Student: The target is a YbaB/EbfC family nucleoid-associated protein from Actinomadura.

Target sequence: MTRPPDARARARAEQRLTELAEAERRMLETERAVNDHAEQLSDLDARHRHVRITQRIRPGLGTIEVDGDGRLLHVSLDRDGLVTSDRNLVGRRILDALAAARAEASARYKQEAARIARRNRV

Starting binder: MKKKKLSEEEIEEILDEIEERIKKNPKAAEEIVKEIEEALDKIPNLIAKISFLGTVIWIFIRYGDDEEIVDKFLEEYEELIEEYLNKSPKN

Predicted starting complex, target first:
Amino acid sequence: MTRPPDARARARAEQRLTELAEAERRMLETERAVNDHAEQLSDLDARHRHVRITQRIRPGLGTIEVDGDGRLLHVSLDRDGLVTSDRNLVGRRILDALAAARAEASARYKQEAARIARRNRV
Amino acid sequence: MKKKKLSEEEIEEILDEIEERIKKNPKAAEEIVKEIEEALDKIPNLIAKISFLGTVIWIFIRYGDDEEIVDKFLEEYEELIEEYLNKSPKN
Repeated sequence: MTRPPDARARARAEQRLTELAEAERRMLETERAVNDHAEQLSDLDARHRHVRITQRIRPGLGTIEVDGDGRLLHVSLDRDGLVTSDRNLVGRRILDALAAARAEASARYKQEAARIARRNRV
Repeated sequence: MKKKKLSEEEIEEILDEIEERIKKNPKAAEEIVKEIEEALDKIPNLIAKISFLGTVIWIFIRYGDDEEIVDKFLEEYEELIEEYLNKSPKN
């Protein structure tokens, strides 16, 4: 014998409430994951600004130093290296060293960001 | 109206002249600072400016005897490189 109509209505209502609760839980879990990922990238950005990368100016002309954003912090020229070099090399070799330093800064950031992306996958 | 820019050949002539003057008189660096700044203003792009000033610094370290002038041009060099990096936003 089937239950009265109000019993069926109650059963359907309980099923809809369960489905809504599950949907709400999935939405909250997604929101937490998005927020955690964003927070970790923000923390990475803050730390990365303070990274210092030193590159040699080849061959033995000195060093350059940049931060994680690729901003120049210092140039130091080696007098002994310079006196034995071709005068036309200095500018080109500094630009080569800056490109290498910026590439290292970018690669380090990408590696850290990839680690964060893997951590935020279950 | 039109500002005349230096050619590669003119830049090399200026660098040769600077080198010869400093070789003959290592104390001449102070006398030619203004000439270097004027030449730098006439160089058409940042890469060429960086190459020019790098060569000037090389000349002053190798043949000159004025550490203050070297330090001055190193500061200007850092500013040029920073400007170049700001125009290359792939940080």

Tutor: All structures and binding effects here are computed predictions, not laboratory measurements.

Student: What happens with G54→W/E78→D in the binder? G54 grazes target V90, while E78 packs on target L72 and V75 and hydrogen-bonds to the V75 backbone.

Tutor: The pair is predicted to destabilize the complex severely, leaving no reliable pose. Tryptophan may not fit where glycine sat, though the shorter aspartate could also contribute.

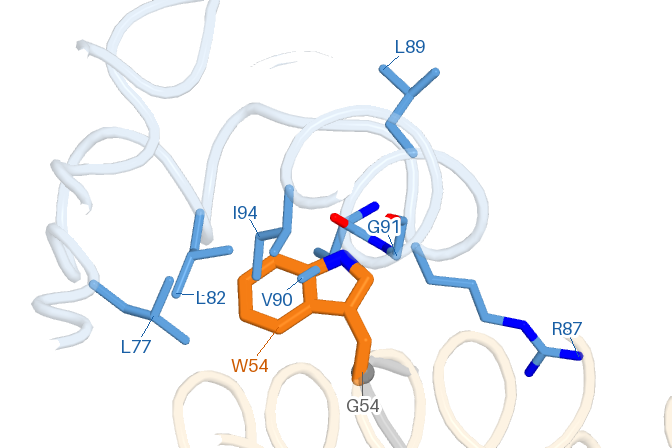
G54→W overlaid on the earlier pose near target V90 and G91, with the old side chain gray, the new one orange and target residues blue. Only one of the repeated predictions is pictured each time, with dashes for its possible hydrogen bonds; the text counts only contacts that most of the models share.

Student: And L15→I/D16→K? L15 brushes target R87, and D16 forms a salt bridge with it.

Tutor: This is predicted to impair binding greatly, again without a dependable pose. Lysine beside arginine plausibly turns attraction into repulsion, but neither swap is tested alone.

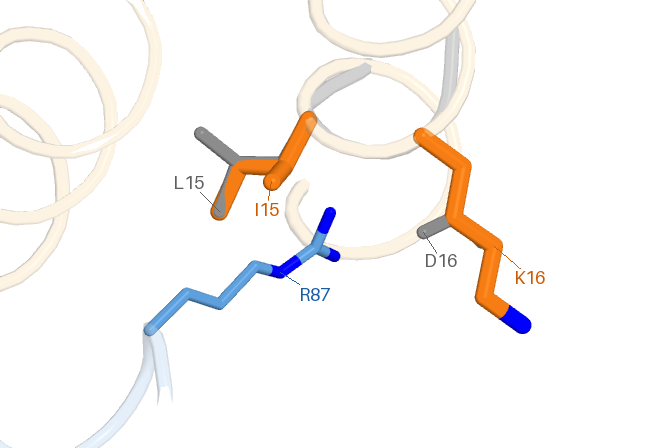
L15→I/D16→K overlaid on the earlier pose beside target R87.

Student: How about R62→K/D71→E? R62 packs on target V83 and hydrogen-bonds to its backbone; D71 has no lasting target contact.

Tutor: It is predicted to improve binding and becomes the incumbent, the design to beat. K62 keeps both interactions and E71 stays off the target, so the contacts leave the gain unexplained.

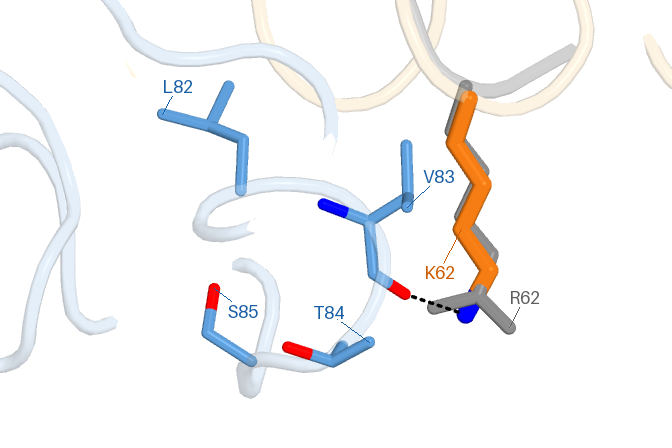
R62→K beside target L82, V83 and S85.

Student: What does T55→A/I57→L add? T55 rests on target R87 and hydrogen-bonds to its backbone, and I57 skims target L77.

Tutor: These swaps are predicted to stabilize the complex, and both are kept. A55 still packs on R87 without the hydrogen bond, and L57 settles against L77. Binder E12, I59 and I61 gain contacts with target N88, R87 and L77 respectively, while binder I81 loses target L98. Their shared helix may seat better, and alanine and leucine both favor helices.

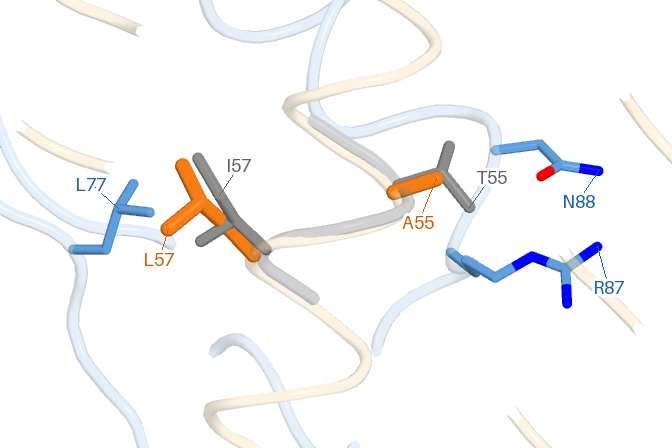
T55→A/I57→L with target L77, R87 and N88.

Student: What about E78→F/I81→L? E78 lies against target L72 and V75, with that backbone hydrogen bond, and I81 packs on L72.

Tutor: The variant is predicted to strengthen binding and takes over as incumbent. F78 covers target L72, L73 and H74, and L81 reaches L72, I94 and L98, although binder L57 leaves target L77. Broader hydrophobic packing probably outweighs the lost hydrogen bond, with the credit belonging to the pair.

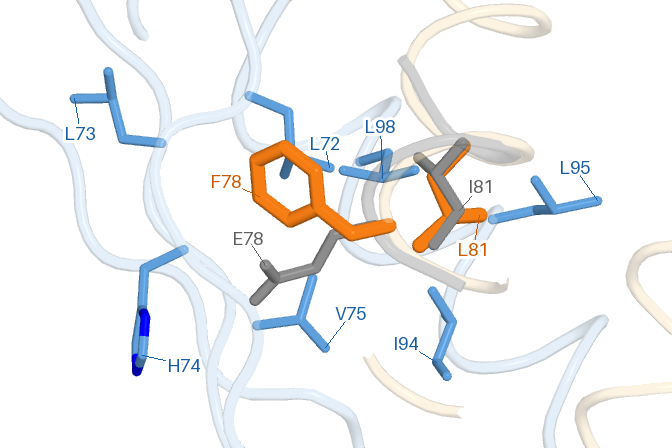
E78→F/I81→L among target L72, L73, H74, I94 and L98.

Student: And E12→Q/I69→V? E12 makes a salt bridge to target R87 and a hydrogen bond to N88, while I69 has no steady partner on the target.

Tutor: This is predicted to be harmless but no advance, so the incumbent stays. Q12 hydrogen-bonds to both residues, and V69 remains out of contact. Binder D16 and E19 may supply enough negative charge for R87.

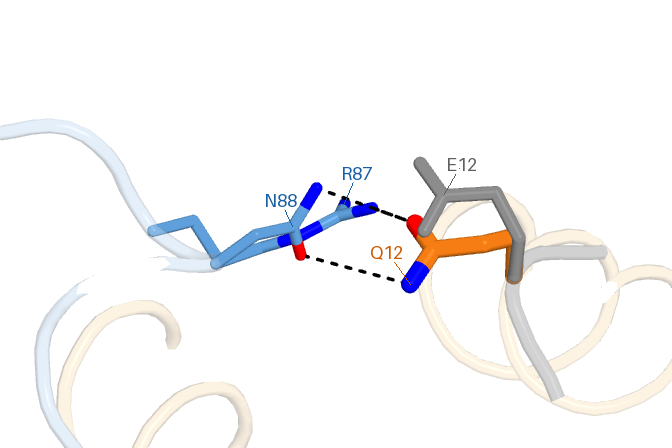
E12→Q beside target R87 and N88.

Student: How does I47→E/E82→L fare? I47 only just reaches target L95, and E82 packs on target L72.

Tutor: It is predicted to weaken binding. E47 packs on L95, but L82 hardly meets L72, and binder L81 loses target L98. Looser packing around these leucines may be the cost.

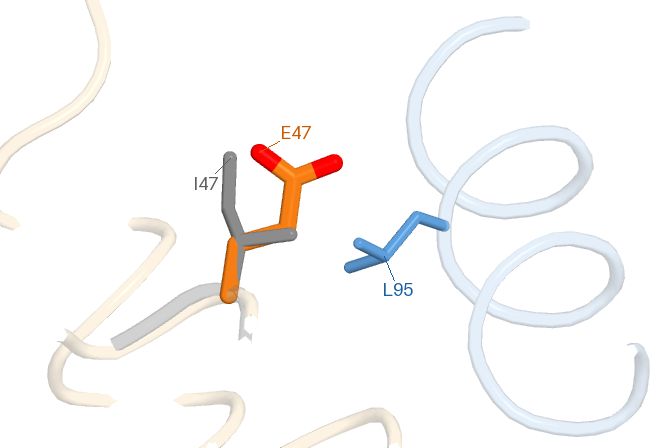
I47→E beside target L95.

Student: What about E12→Q/S51→G? E12 pairs with target R87 and N88, and S51 lightly touches target N88 and G91.

Tutor: Predicted binding is about unchanged, and the swaps are dropped. Q12 again makes both hydrogen bonds, while G51 only grazes G91. The serine side chain seems to contribute little.

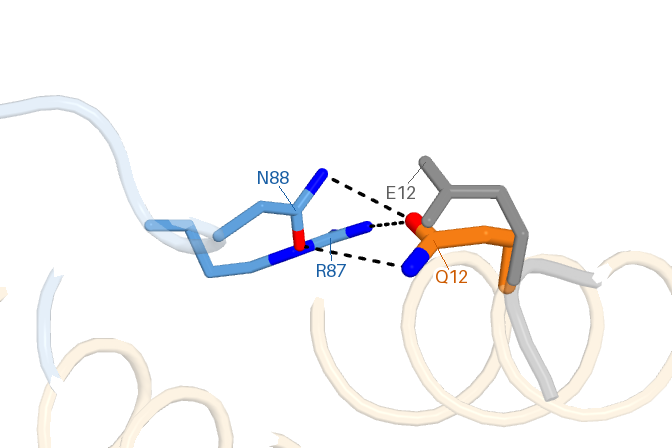
E12→Q with target R87 and N88.

Student: And A29→G/I47→E? A29 makes no regular target contact, and I47 brushes target L95.

Tutor: The pair is predicted to be harmless, without displacing the incumbent. G29 stays off the target, and E47 forms a salt bridge with target R92. Since glutamate is tolerated here, E82→L is the likelier cause of the earlier loss.

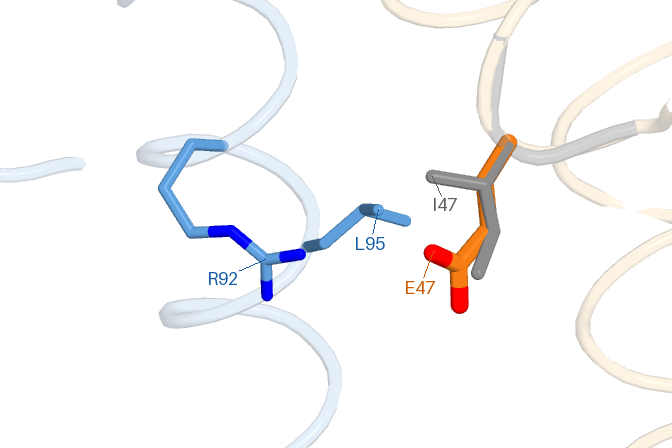
I47→E near target R92 and L95.

Student: What of G54→R/P89→L? G54 sits lightly against target V90, and the loop residue P89 grazes target R102.

Tutor: This is predicted to be very harmful, and no credible pose emerges. Both variants with a bulky residue at 54 fare this way, suggesting a lack of room, though each carries another swap.

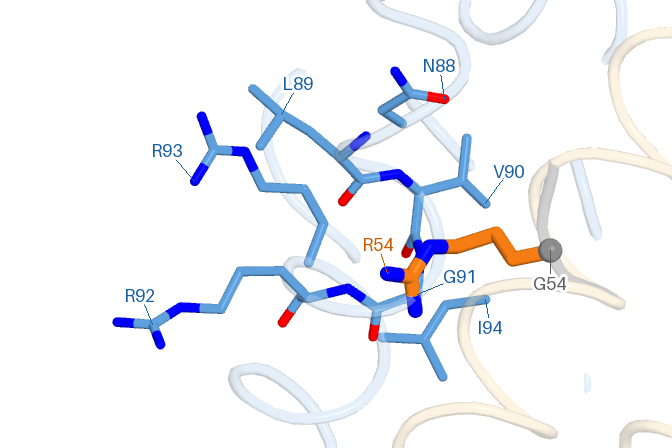
G54→R overlaid on the earlier pose near target V90, G91 and I94.

Student: How about I59→V/L85→N? I59 packs on target R87. L85 packs on target L72, L98 and R102, and its backbone hydrogen-bonds to R102.

Tutor: It is predicted to leave binding much the same, so the incumbent holds. V59 retains R87. N85 keeps L98 and R102 and adds hydrogen bonds to R102 and the target's G70 backbone. These may offset the packing that binder positions 81, 82 and 85 lose on L72.

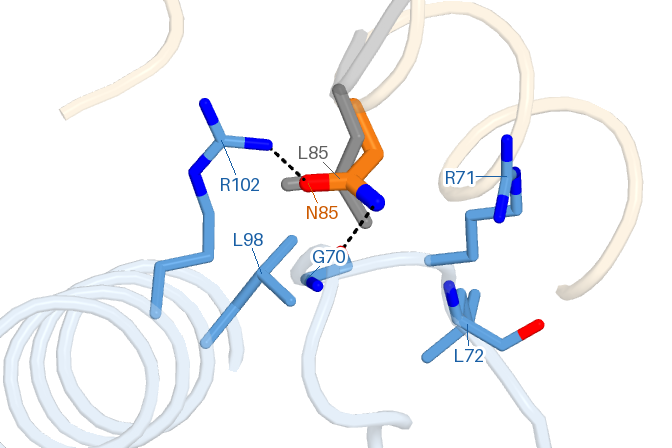
L85→N among target G70, L72, L98 and R102.

Student: And E82→D/L85→Q? Both original residues pack on target L72, and L85 also on L98 and R102.

Tutor: The variant is predicted to impair binding. Q85 hydrogen-bonds to the target backbone at G70 and L72 but leaves L98, and D82 scarcely reaches L72. Binder F78 and L81 lose target H74 and L98 respectively. The new bonds apparently cannot repay that packing.

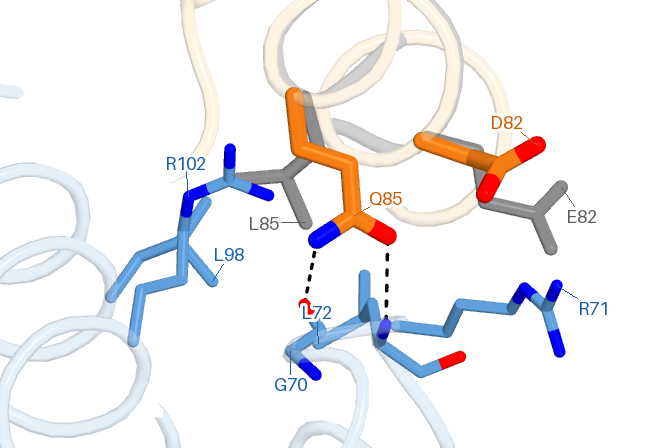
E82→D/L85→Q near target G70, R71, L72 and L98.

Student: What happens with K62→M/L85→F? K62 packs on target V83 and bonds to its backbone, while L85 spans target L72, L98 and R102.

Tutor: It is predicted to destabilize the complex sharply. M62 packs on target L82 and V83 but lacks the V83 hydrogen bond, and F85 touches only R102. Binder W58 also loses its bond to the target's S85 backbone. Either the missing amine or the bulky ring could be responsible.

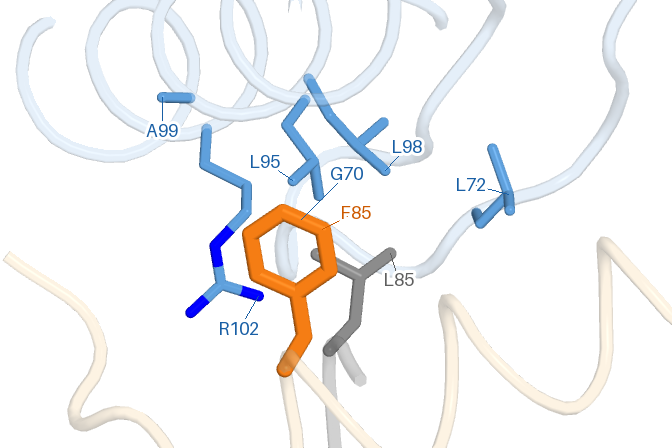
L85→F near target L72, L98 and R102.

Student: And I59→E/E82→D? I59 lies on target R87, and E82 on target L72.

Tutor: Together they are predicted to weaken binding drastically, with no trustworthy pose. The previous variant with D82 suffers less, so losing hydrophobic packing at 59 may matter, even though glutamate could attract arginine.

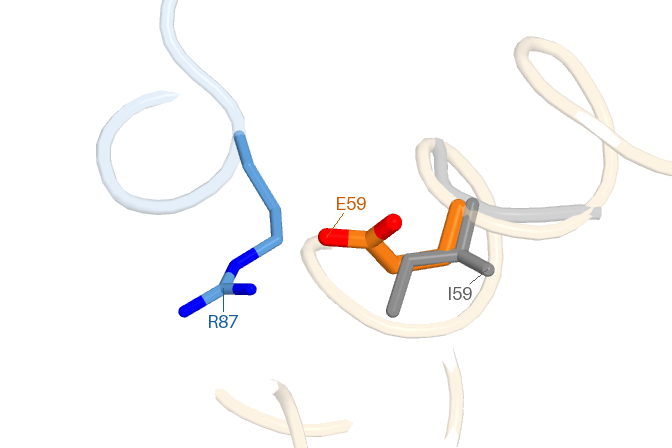
I59→E overlaid on the earlier pose beside target R87.

Student: What about L15→D/I61→V? L15 skims target R87 and N88; I61 packs on target L77, R79 and L82.

Tutor: This is predicted to be harmful. The smaller V61 loses L77, and although the D15 backbone bonds to R87, binder E12 loses its salt bridge. Since E12→Q is tolerated, reduced packing or a charge at 15 seems the likelier explanation.

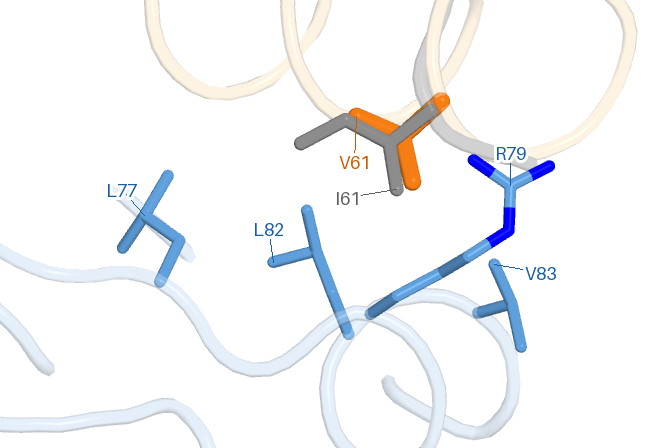
I61→V among target L77, R79 and L82.

Student: And L85→F/S88→L? L85 contacts target L72, L98 and R102, and S88 just reaches R102.

Tutor: The pair is predicted to impair binding greatly. F85 packs on L72 and L98 but loses R102, including the backbone hydrogen bond, while L88 packs on R102. Both variants with F85 do badly, so the ring probably fits poorly, though it is never tested alone.

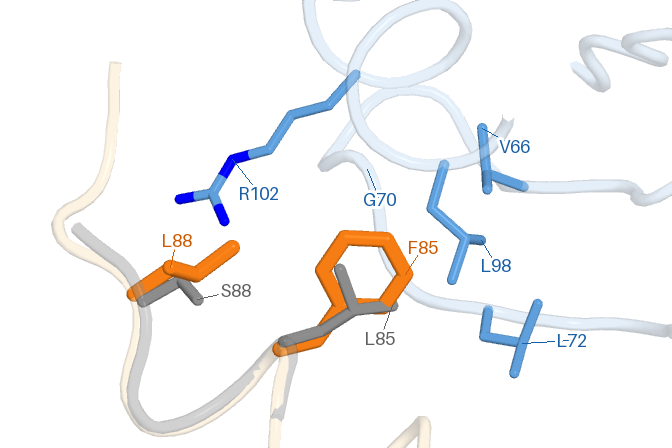
L85→F/S88→L near target L72, L98 and R102.

Student: Which design comes out best?

Tutor: The incumbent carries T55→A/I57→L/R62→K/D71→E/E78→F/I81→L. It has a confidently modelled interface and is predicted to bind far better than the start.

Its sequence: MKKKKLSEEEIEEILDEIEERIKKNPKAAEEIVKEIEEALDKIPNLIAKISFLGAVLWIFIKYGDDEEIVEKFLEEYFELLEEYLNKSPKN

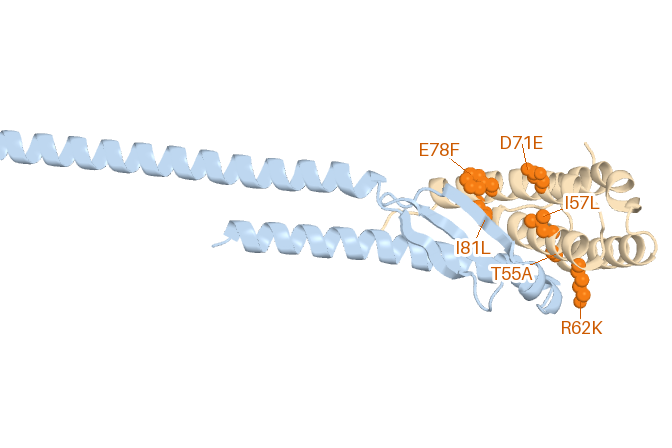
The final complex, with the target pale blue, the binder pale orange and side chains that differ from the start as orange spheres.

Student: So what does this target want from a binder?

Tutor: The predictions favor broad hydrophobic cover. Binder F78, L81 and L85 share target L72, with the two leucines also reaching L98. Binder I50, L74, Y77 and Y84 extend the cover over target L77, I94 and L95. Binder W58 and I61 pack on target L82, and K62 hydrogen-bonds to the target's V83 backbone.

Around target R87, they favor acidic binder residues at 16 and 19, glutamate or glutamine at 12, and nonpolar side chains at 55 and 59. Binder positions 47 and 51 look more forgiving, and 85 tolerates asparagine.

With the caution that every swap comes paired, the predictions argue against bulk at binder position 54, phenylalanine at 85, positive charge at 16, negative charge at 59, shortening I61, or replacing E82 with leucine or aspartate.